# Shaping a minibinder against a Gemmiger thioesterase domain protein

The target is a thioesterase domain-containing protein from Gemmiger, possibly just one domain of it. Its site is a surface of strands edged by loops and a short stretch of helix, which a 93-residue minibinder covers with its second and third helices.

Target sequence: MQTKDQMAGEQLQRLEQESGFMTHNGIQAVYCGEDRAVVQAQVGPNALNCHGTAHGGFLFSLADNCAGLLALADGCSYVTLDASFHFLRAAKPGDMVTATATPVRRGRTVLVERVELTGPDGREMAEGTFTMYRVSSEPPARLR

Starting binder: MDYDKLAKEFAKELRKRLKKKGIKPPKNPLKKAKSFKEVDRVMRIYDKILSDLAKKYKDDPNQKKFAKKFMKEYFKELSKAFRRADRLEKKRR

Computed backbone of the complex, before any changes:
């Protein structure tokens, strides 16, 4: 499997294992290709807000990780420049939450993506638009 | 609880929910999915079962250890299914 088409399972596992943020928050990189990326997390006790549902920051971080994963598909390094994000449904403890990122526009320096979070029933929990800025034409050092 | 009990319960719920949706229950529905839409449909069924089981066994001190092994295998198979679906859909373009 090639980085330009899709990432192999081995590469996805290494990405997870070498990411303290993904490991700490239980974020799993499920799939990465040039036209879609998928991550999942199960809402655990360390991800809850004071109301007993998934913290908005946890949901946003899942989306941001998914946006970053999609950006990796072209073999370059990106950072999140800007995001607009809407929280639509609460996620409960134990819920499997899936983030899916798709490209909206691929420019030379800027990648605009849509990210949607869905629950186990497929209903939308959150959605947003992420603007990713290319900071290098080389992949991130931790993946080399 | 142990891994065999969890696996049997998952398999029972999977068979039940596939039948309710009118899906012919294959031995491994993730291995049979050939499009993103089919993988997504199977994934949602698996995810709902896993979500329900996590809630059912939230107070079992051994649940996390056995679920971790099961989840690792699930994510591996799900990743394979998405990669296969991508290849098949690109051939149809």
């Amino acid at each position: 499997m090639q980085t330009k088409d899709q990432m192999a399972g081995e590469q996805l596992q290494r990405l997870e294992q070498e990411s303290g943020f993904m490991t700490h928050n239980g974020i799993q990189a499920v799939y990465c290709g040039e036209d879609r990326a998928v991550v999942q997390a199960q809402v655990g006790p360390n991800a809850l807000n004071c109301h007993g549902t998934a913290h908005g920051g946890f949901l946003f971080s899942l989306a941001d990780n998914c946006a970053g994963l999609l950006a990796l598909a072209d073999g370059c390094s990106y950072v999140t420049l800007d995001a607009s994000f809407h929280f639509l449904r609460a996620a409960k403890p134990g819920d499997m939450v899936t983030a899916t990122a798709t490209p909206v526009r691929r420019g030379r320096t800027v990648l605009v993506e849509r990210v949607e979070l869905t629950g186990p029933d497929g209903r939308e929990m959150a959605e947003g638009t992420f603007t990713m800025y290319r900071v290098s034409s080389e992949p991130p050092a931790r993946l080399r | 609880m142990d891994y065999d009990k969890l696996a049997k319960e998952f398999a029972k719920e999977l068979r039940k929910r596939l039948k309710k949706k009118g899906i012919k229950p294959p031995k491994n529905p993730l291995k049979k999915a050939k499009s993103f839409k089919e993988v997504d449909r199977v994934m949602r069924i698996y995810d709902k079962i896993l979500s329900d089981l996590a809630k059912k066994y939230k107070d079992d001190p051994n649940q996390k250890k056995f679920a971790k092994k099961f989840m690792k295998e699930y994510f591996k198979e799900l990743s394979k299914a998405f990669r296969r679906a991508d290849r098949l859909e690109k051939k149809r373009r």

However plausible, the structures and binding effects described here are all computed, not measured. Each trial makes replacements in the working design, the best binder so far, and is judged against it.

## Around target M96 and T98

What does L50F do in helix 2? Predicted affinity is about the same, so leucine stays. Leucine grazes target Q42 and M96, while phenylalanine rests more fully on M96, to no evident benefit.

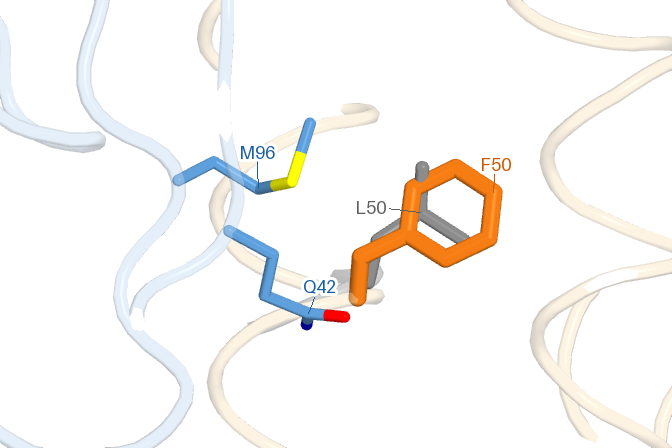
L50F beside target Q42 and M96, with the old side chain gray, the new one orange and target residues blue. In every panel, a dashed line is a polar contact in that particular model; only those that persist from model to model count as bonds in the text.

How does M43R, on the same helix, fare? It is predicted to improve binding and joins the working design. Methionine only lies against target T98; arginine keeps that contact and adds a hydrogen bond, which probably suits this polar strand residue. Elsewhere, binder D86 gains a hydrogen bond to target Q6.

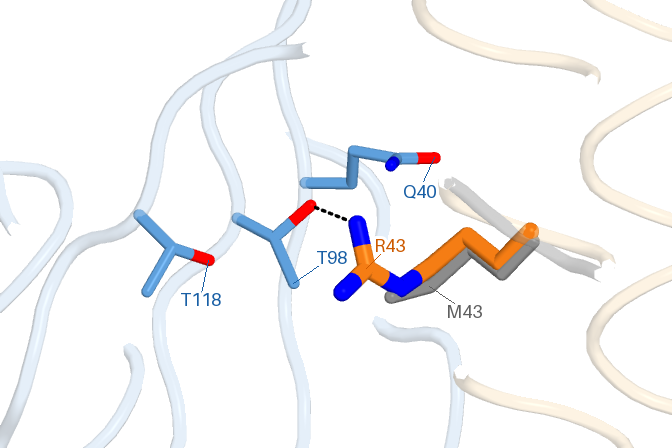
M43R with target Q40, T98 and T118.

What happens when R44E, M71K and F75T come together? The variant outperforms in silico, and all three are carried forward. Position 44 touches target G122 either way. On helix 3, K71 keeps methionine's contact with target M96 and adds a hydrogen bond to Q42. T75 trades the ring's contacts with target Q28, Q40 and M96 for a hydrogen bond to Q28 and contact with V30. Polar partners may suit these glutamines, though no single replacement can be credited.

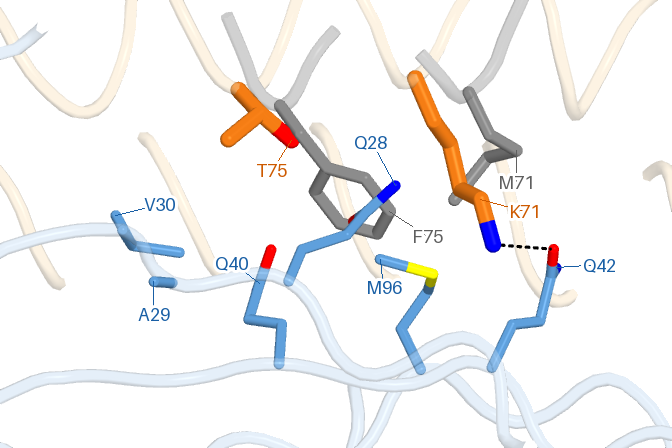
F75T and M71K with target Q28, V30, Q40, Q42 and M96.

Do A54H and K55R, farther along helix 2, make a difference? Predicted binding holds level, and neither is kept. Histidine adds target Q42 to alanine's contact with G94, while arginine preserves the salt bridge to target D95 and hydrogen-bonds to the P93 backbone. Extra contacts need not mean a better design.

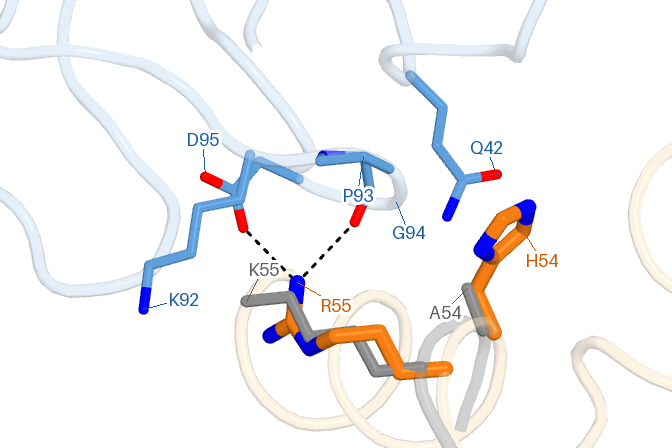
K55R and A54H with target Q42, P93, G94 and D95.

## Across the strands to the target's P120 loop

What about F82H with K91F in helix 3? The pair ties in silico and is set aside. Histidine retains the phenylalanine's contacts with target Y31 and V38 but loses V30. Neither residue at 91 meets the target consistently.

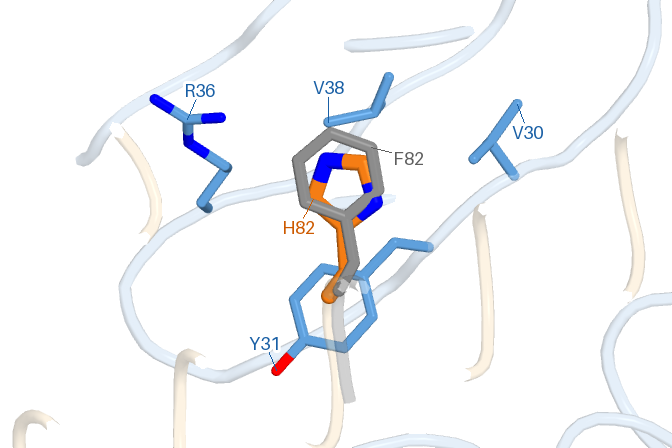
F82H with target V30, Y31, R36 and V38.

How does the interface respond to D47N and K71M? Predicted affinity hardly moves, and the working design stands. Asparagine keeps aspartate's hydrogen bonds to target Q40 and T98 while losing contact with P120, suggesting that those bonds matter more than the charge. Methionine gives up lysine's hydrogen bond to target Q42 but lies against Q28, Q42 and M96.

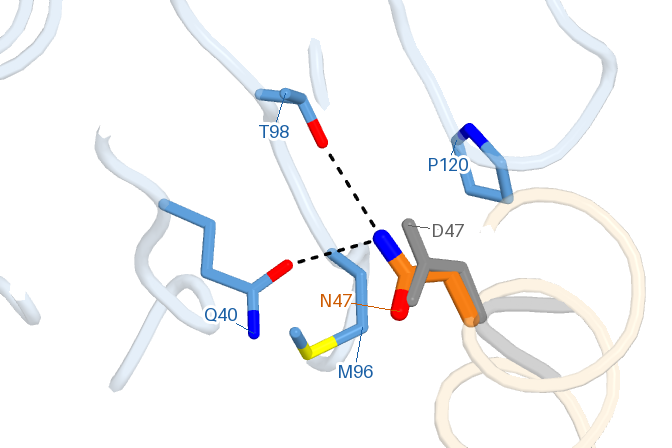
D47N with target Q40, M96, T98 and P120.

What follows from K48L, L78F and R83L? Predicted affinity is far lower, and the set is dropped. L48 adds target D121 to its P120 contact, but F78 only skims the V30 that leucine rested on, and L83 keeps Q6 while losing Y31. Binder K71, F82 and D86 also lose contacts, so helix 3 may sit less well, although binder Y74 gains a hydrogen bond to target Q40.

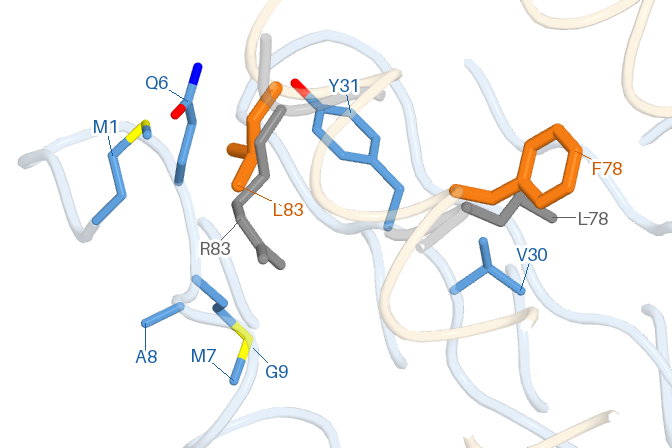
R83L and L78F with target Q6, V30 and Y31.

And if F36Y, D47M and S51Y are combined in helix 2? This variant underperforms badly in silico and is discarded. It cannot be placed reliably, so its contacts are unknown. In the working design, F36 touches target Y31 and R36, D47 hydrogen-bonds to target Q40 and T98, and S51 to the target's M96 backbone. Methionine is a poor hydrogen-bond partner, and tyrosine may be too large at 51.

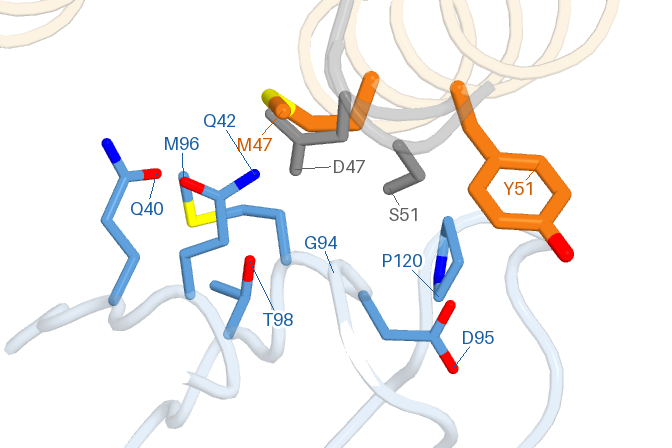
S51Y and D47M with target Q40, M96, T98 and P120.

What do K55V and L78Q change? Very little in predicted affinity, so neither is adopted. Valine forfeits the salt bridge with target D95 and only brushes P93, while glutamine keeps leucine's contact with target V30 and adds a hydrogen bond to Q40. The effects may cancel, or both may be small.

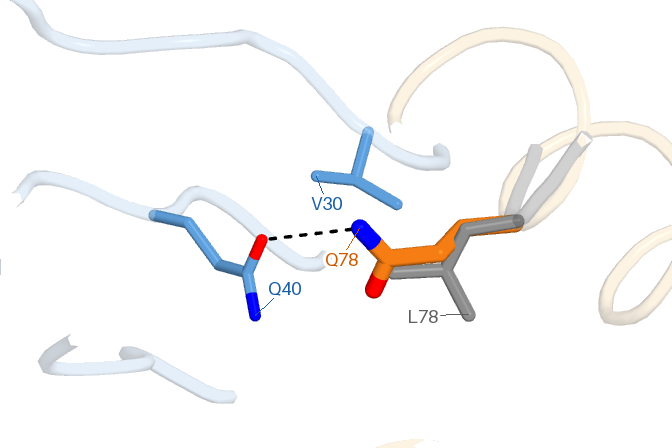
L78Q with target V30 and Q40.

Does S79N, in helix 3, alter the picture? It performs about equally in silico, and serine stays. Both side chains hydrogen-bond to the backbone of target V30. Asparagine also reaches the target's G9 backbone, while binder D86 loses its packing against target Y31.

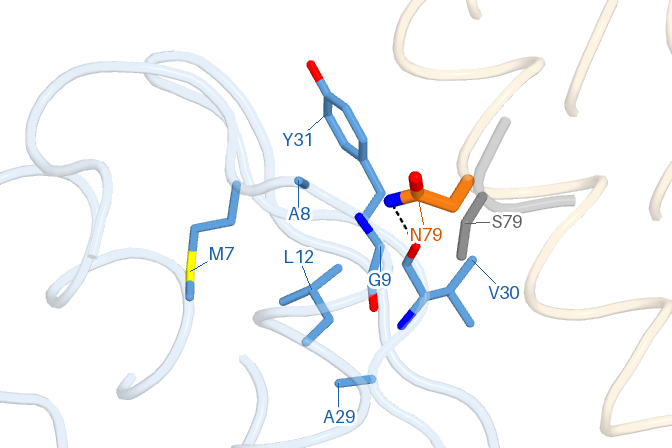
S79N with target G9, V30 and Y31.

What is the effect of K48Q? Predicted binding is essentially unchanged, so lysine remains. Either residue leans on target P120, which suggests that this loop contact needs no positive charge.

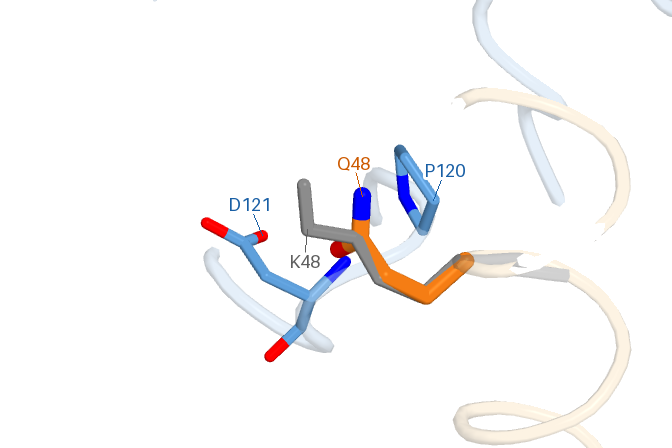
K48Q with target P120 and D121.

How do D47Y and S79Y fare, one on each helix? They are predicted to impair binding severely and are not kept. No dependable bound structure emerges. Both replace short side chains that hydrogen-bond to the target's strands, so the rings may simply lack room, though the damage could come from either.

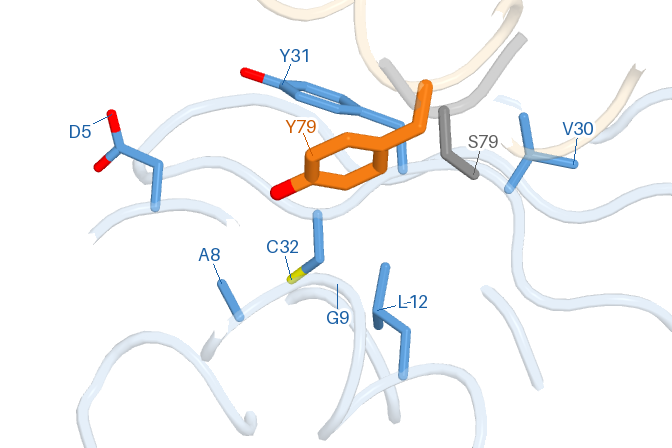
S79Y with target G9, L12, V30 and Y31.

## The loops at the rim

What comes of pairing S51T with K90F? Predicted affinity is much lower, and both are rejected. Threonine keeps serine's bond to the target's M96 backbone and adds one to that of G94, while binder L50 loses contact with M96. Late in helix 3, position 90 goes from grazing target D5 and E34 to touching M1 and Q2. These contacts do not readily explain the drop.

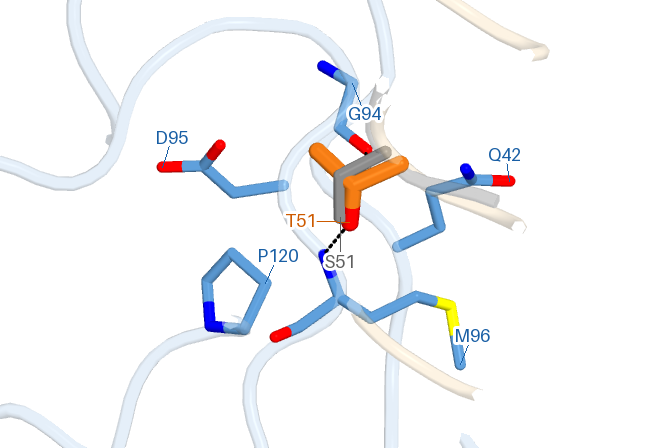
S51T with target G94, D95, M96 and P120.

What does K90W do alone? It underperforms by a wide margin in silico, so lysine stays. Tryptophan finds no lasting contact, and lysine's faint ones hardly account for such a loss. A positive charge may be useful near the target's acidic D5 and E34, which would also fit the K90F trial.

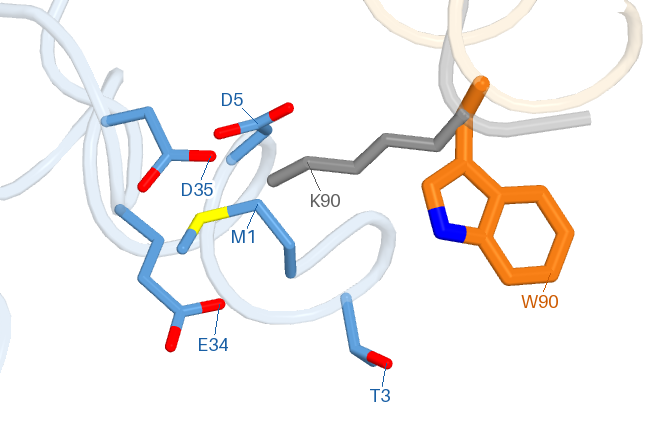
K90W with target D5, E34 and D35.

How about E44R together with D47E? The pair is predicted to impair binding sharply and is left behind. Position 44 still touches target G122. Glutamate at 47 keeps the hydrogen bond to target Q40 but loses that to T98, and binder L50 and S51 lose their hold on target M96. The longer side chain may push helix 2 out of place, although the charge reversal at 44 could contribute.

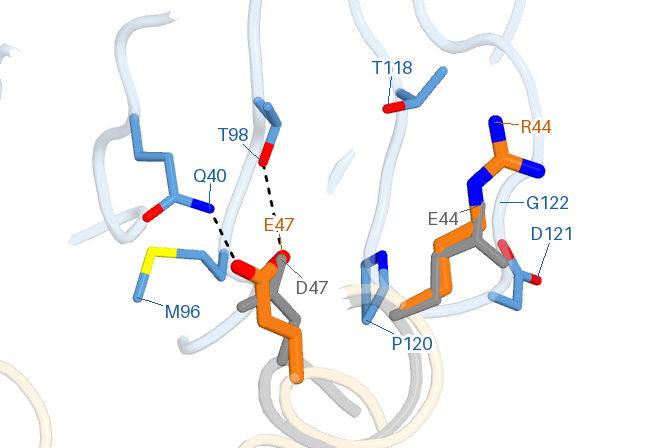
D47E and E44R with target Q40, M96, T98 and G122.

## The strand backbone at target V30 and M96

What happens when S79N accompanies F82Y? Predicted affinity is higher, and both enter the working design. N79 keeps the bond to the target's V30 backbone, and Y82 covers target V30, Y31 and V38 as phenylalanine does. Elsewhere, binder R83 and the L50 backbone gain hydrogen bonds to target Q6 and Q42 respectively, and binder K76 meets target Q13. Since S79N alone is neutral, the tyrosine seems responsible, by itself or with asparagine, perhaps through a small shift in seating.

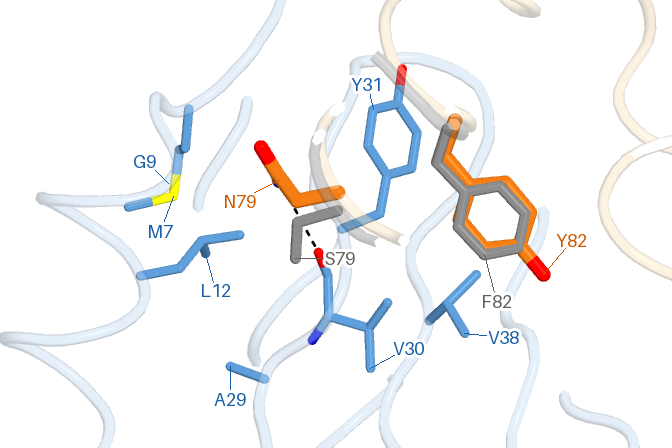
F82Y and S79N with target V30, Y31 and V38.

Where do R43L and S51E lead? To a far lower predicted affinity and no trustworthy pose, so neither is retained. Leucine cannot supply arginine's hydrogen bond to target T98. Glutamate may fit poorly where serine meets the target's M96 backbone, close to acidic D95.

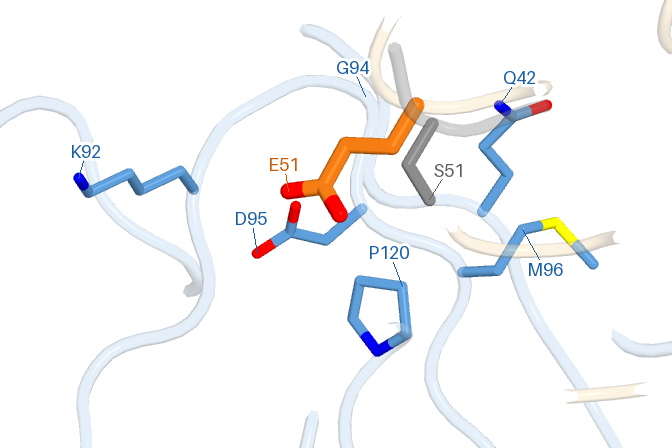
S51E laid onto the working design's pose, with target D95, M96 and P120.

What do R43T, T75Q and N79L do together? They underperform heavily in silico, leaving the working design unchanged, and the variant's placement is uncertain. Threonine may be too short to reach target T98, glutamine adds length where T75 meets target V30, and leucine's side chain cannot hydrogen-bond to the V30 backbone. Any of these could contribute.

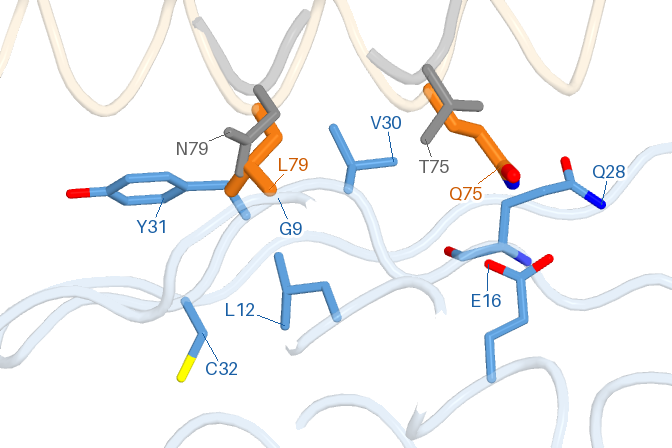
N79L and T75Q laid onto the working design's pose, with target Q28, V30 and Y31.

## The whole interface

The best design overall carries M43R, R44E, M71K, F75T, S79N and F82Y. It far outperforms the start in silico, and its interface is modelled with confidence.

Final binder: MDYDKLAKEFAKELRKRLKKKGIKPPKNPLKKAKSFKEVDRVREIYDKILSDLAKKYKDDPNQKKFAKKFKKEYTKELNKAYRRADRLEKKRR

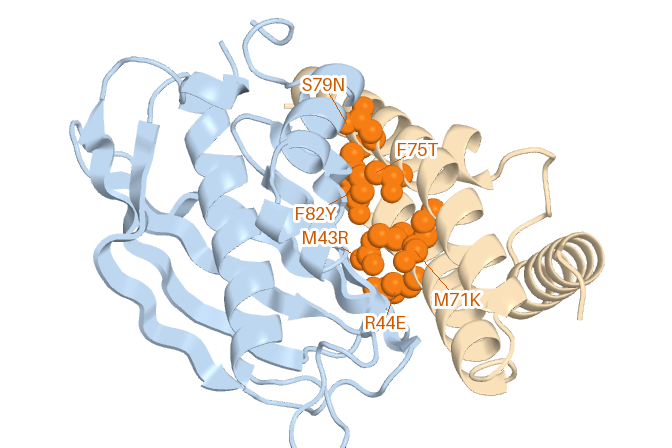
The final complex, with the target pale blue, the binder pale orange and side chains that differ from the start as orange spheres.

On helix 2, the predictions favor polar side chains of the right length: arginine at 43 for target T98, aspartate or asparagine at 47 for target Q40 and T98, and serine at 51 for the target's M96 backbone. Positions 48, 50, 54 and 55 appear more forgiving.

On helix 3, they favor serine or asparagine at 79 for the target's V30 backbone and a ring at 82 over target V30, Y31 and V38, with N79 and Y82 the best pairing tried. Binder K71 and T75, adopted alongside E44, face target Q42 and V30. Binder R83 spans target Q6 and Y31, and binder K90 ends up in a salt bridge with target D5.

The predictions argue against an aromatic residue at 90. With less certainty, because those replacements come in groups, they also discourage longer side chains at 47, anything larger than serine at 51, and leucine in place of the polar residues at 43, 79 and 83.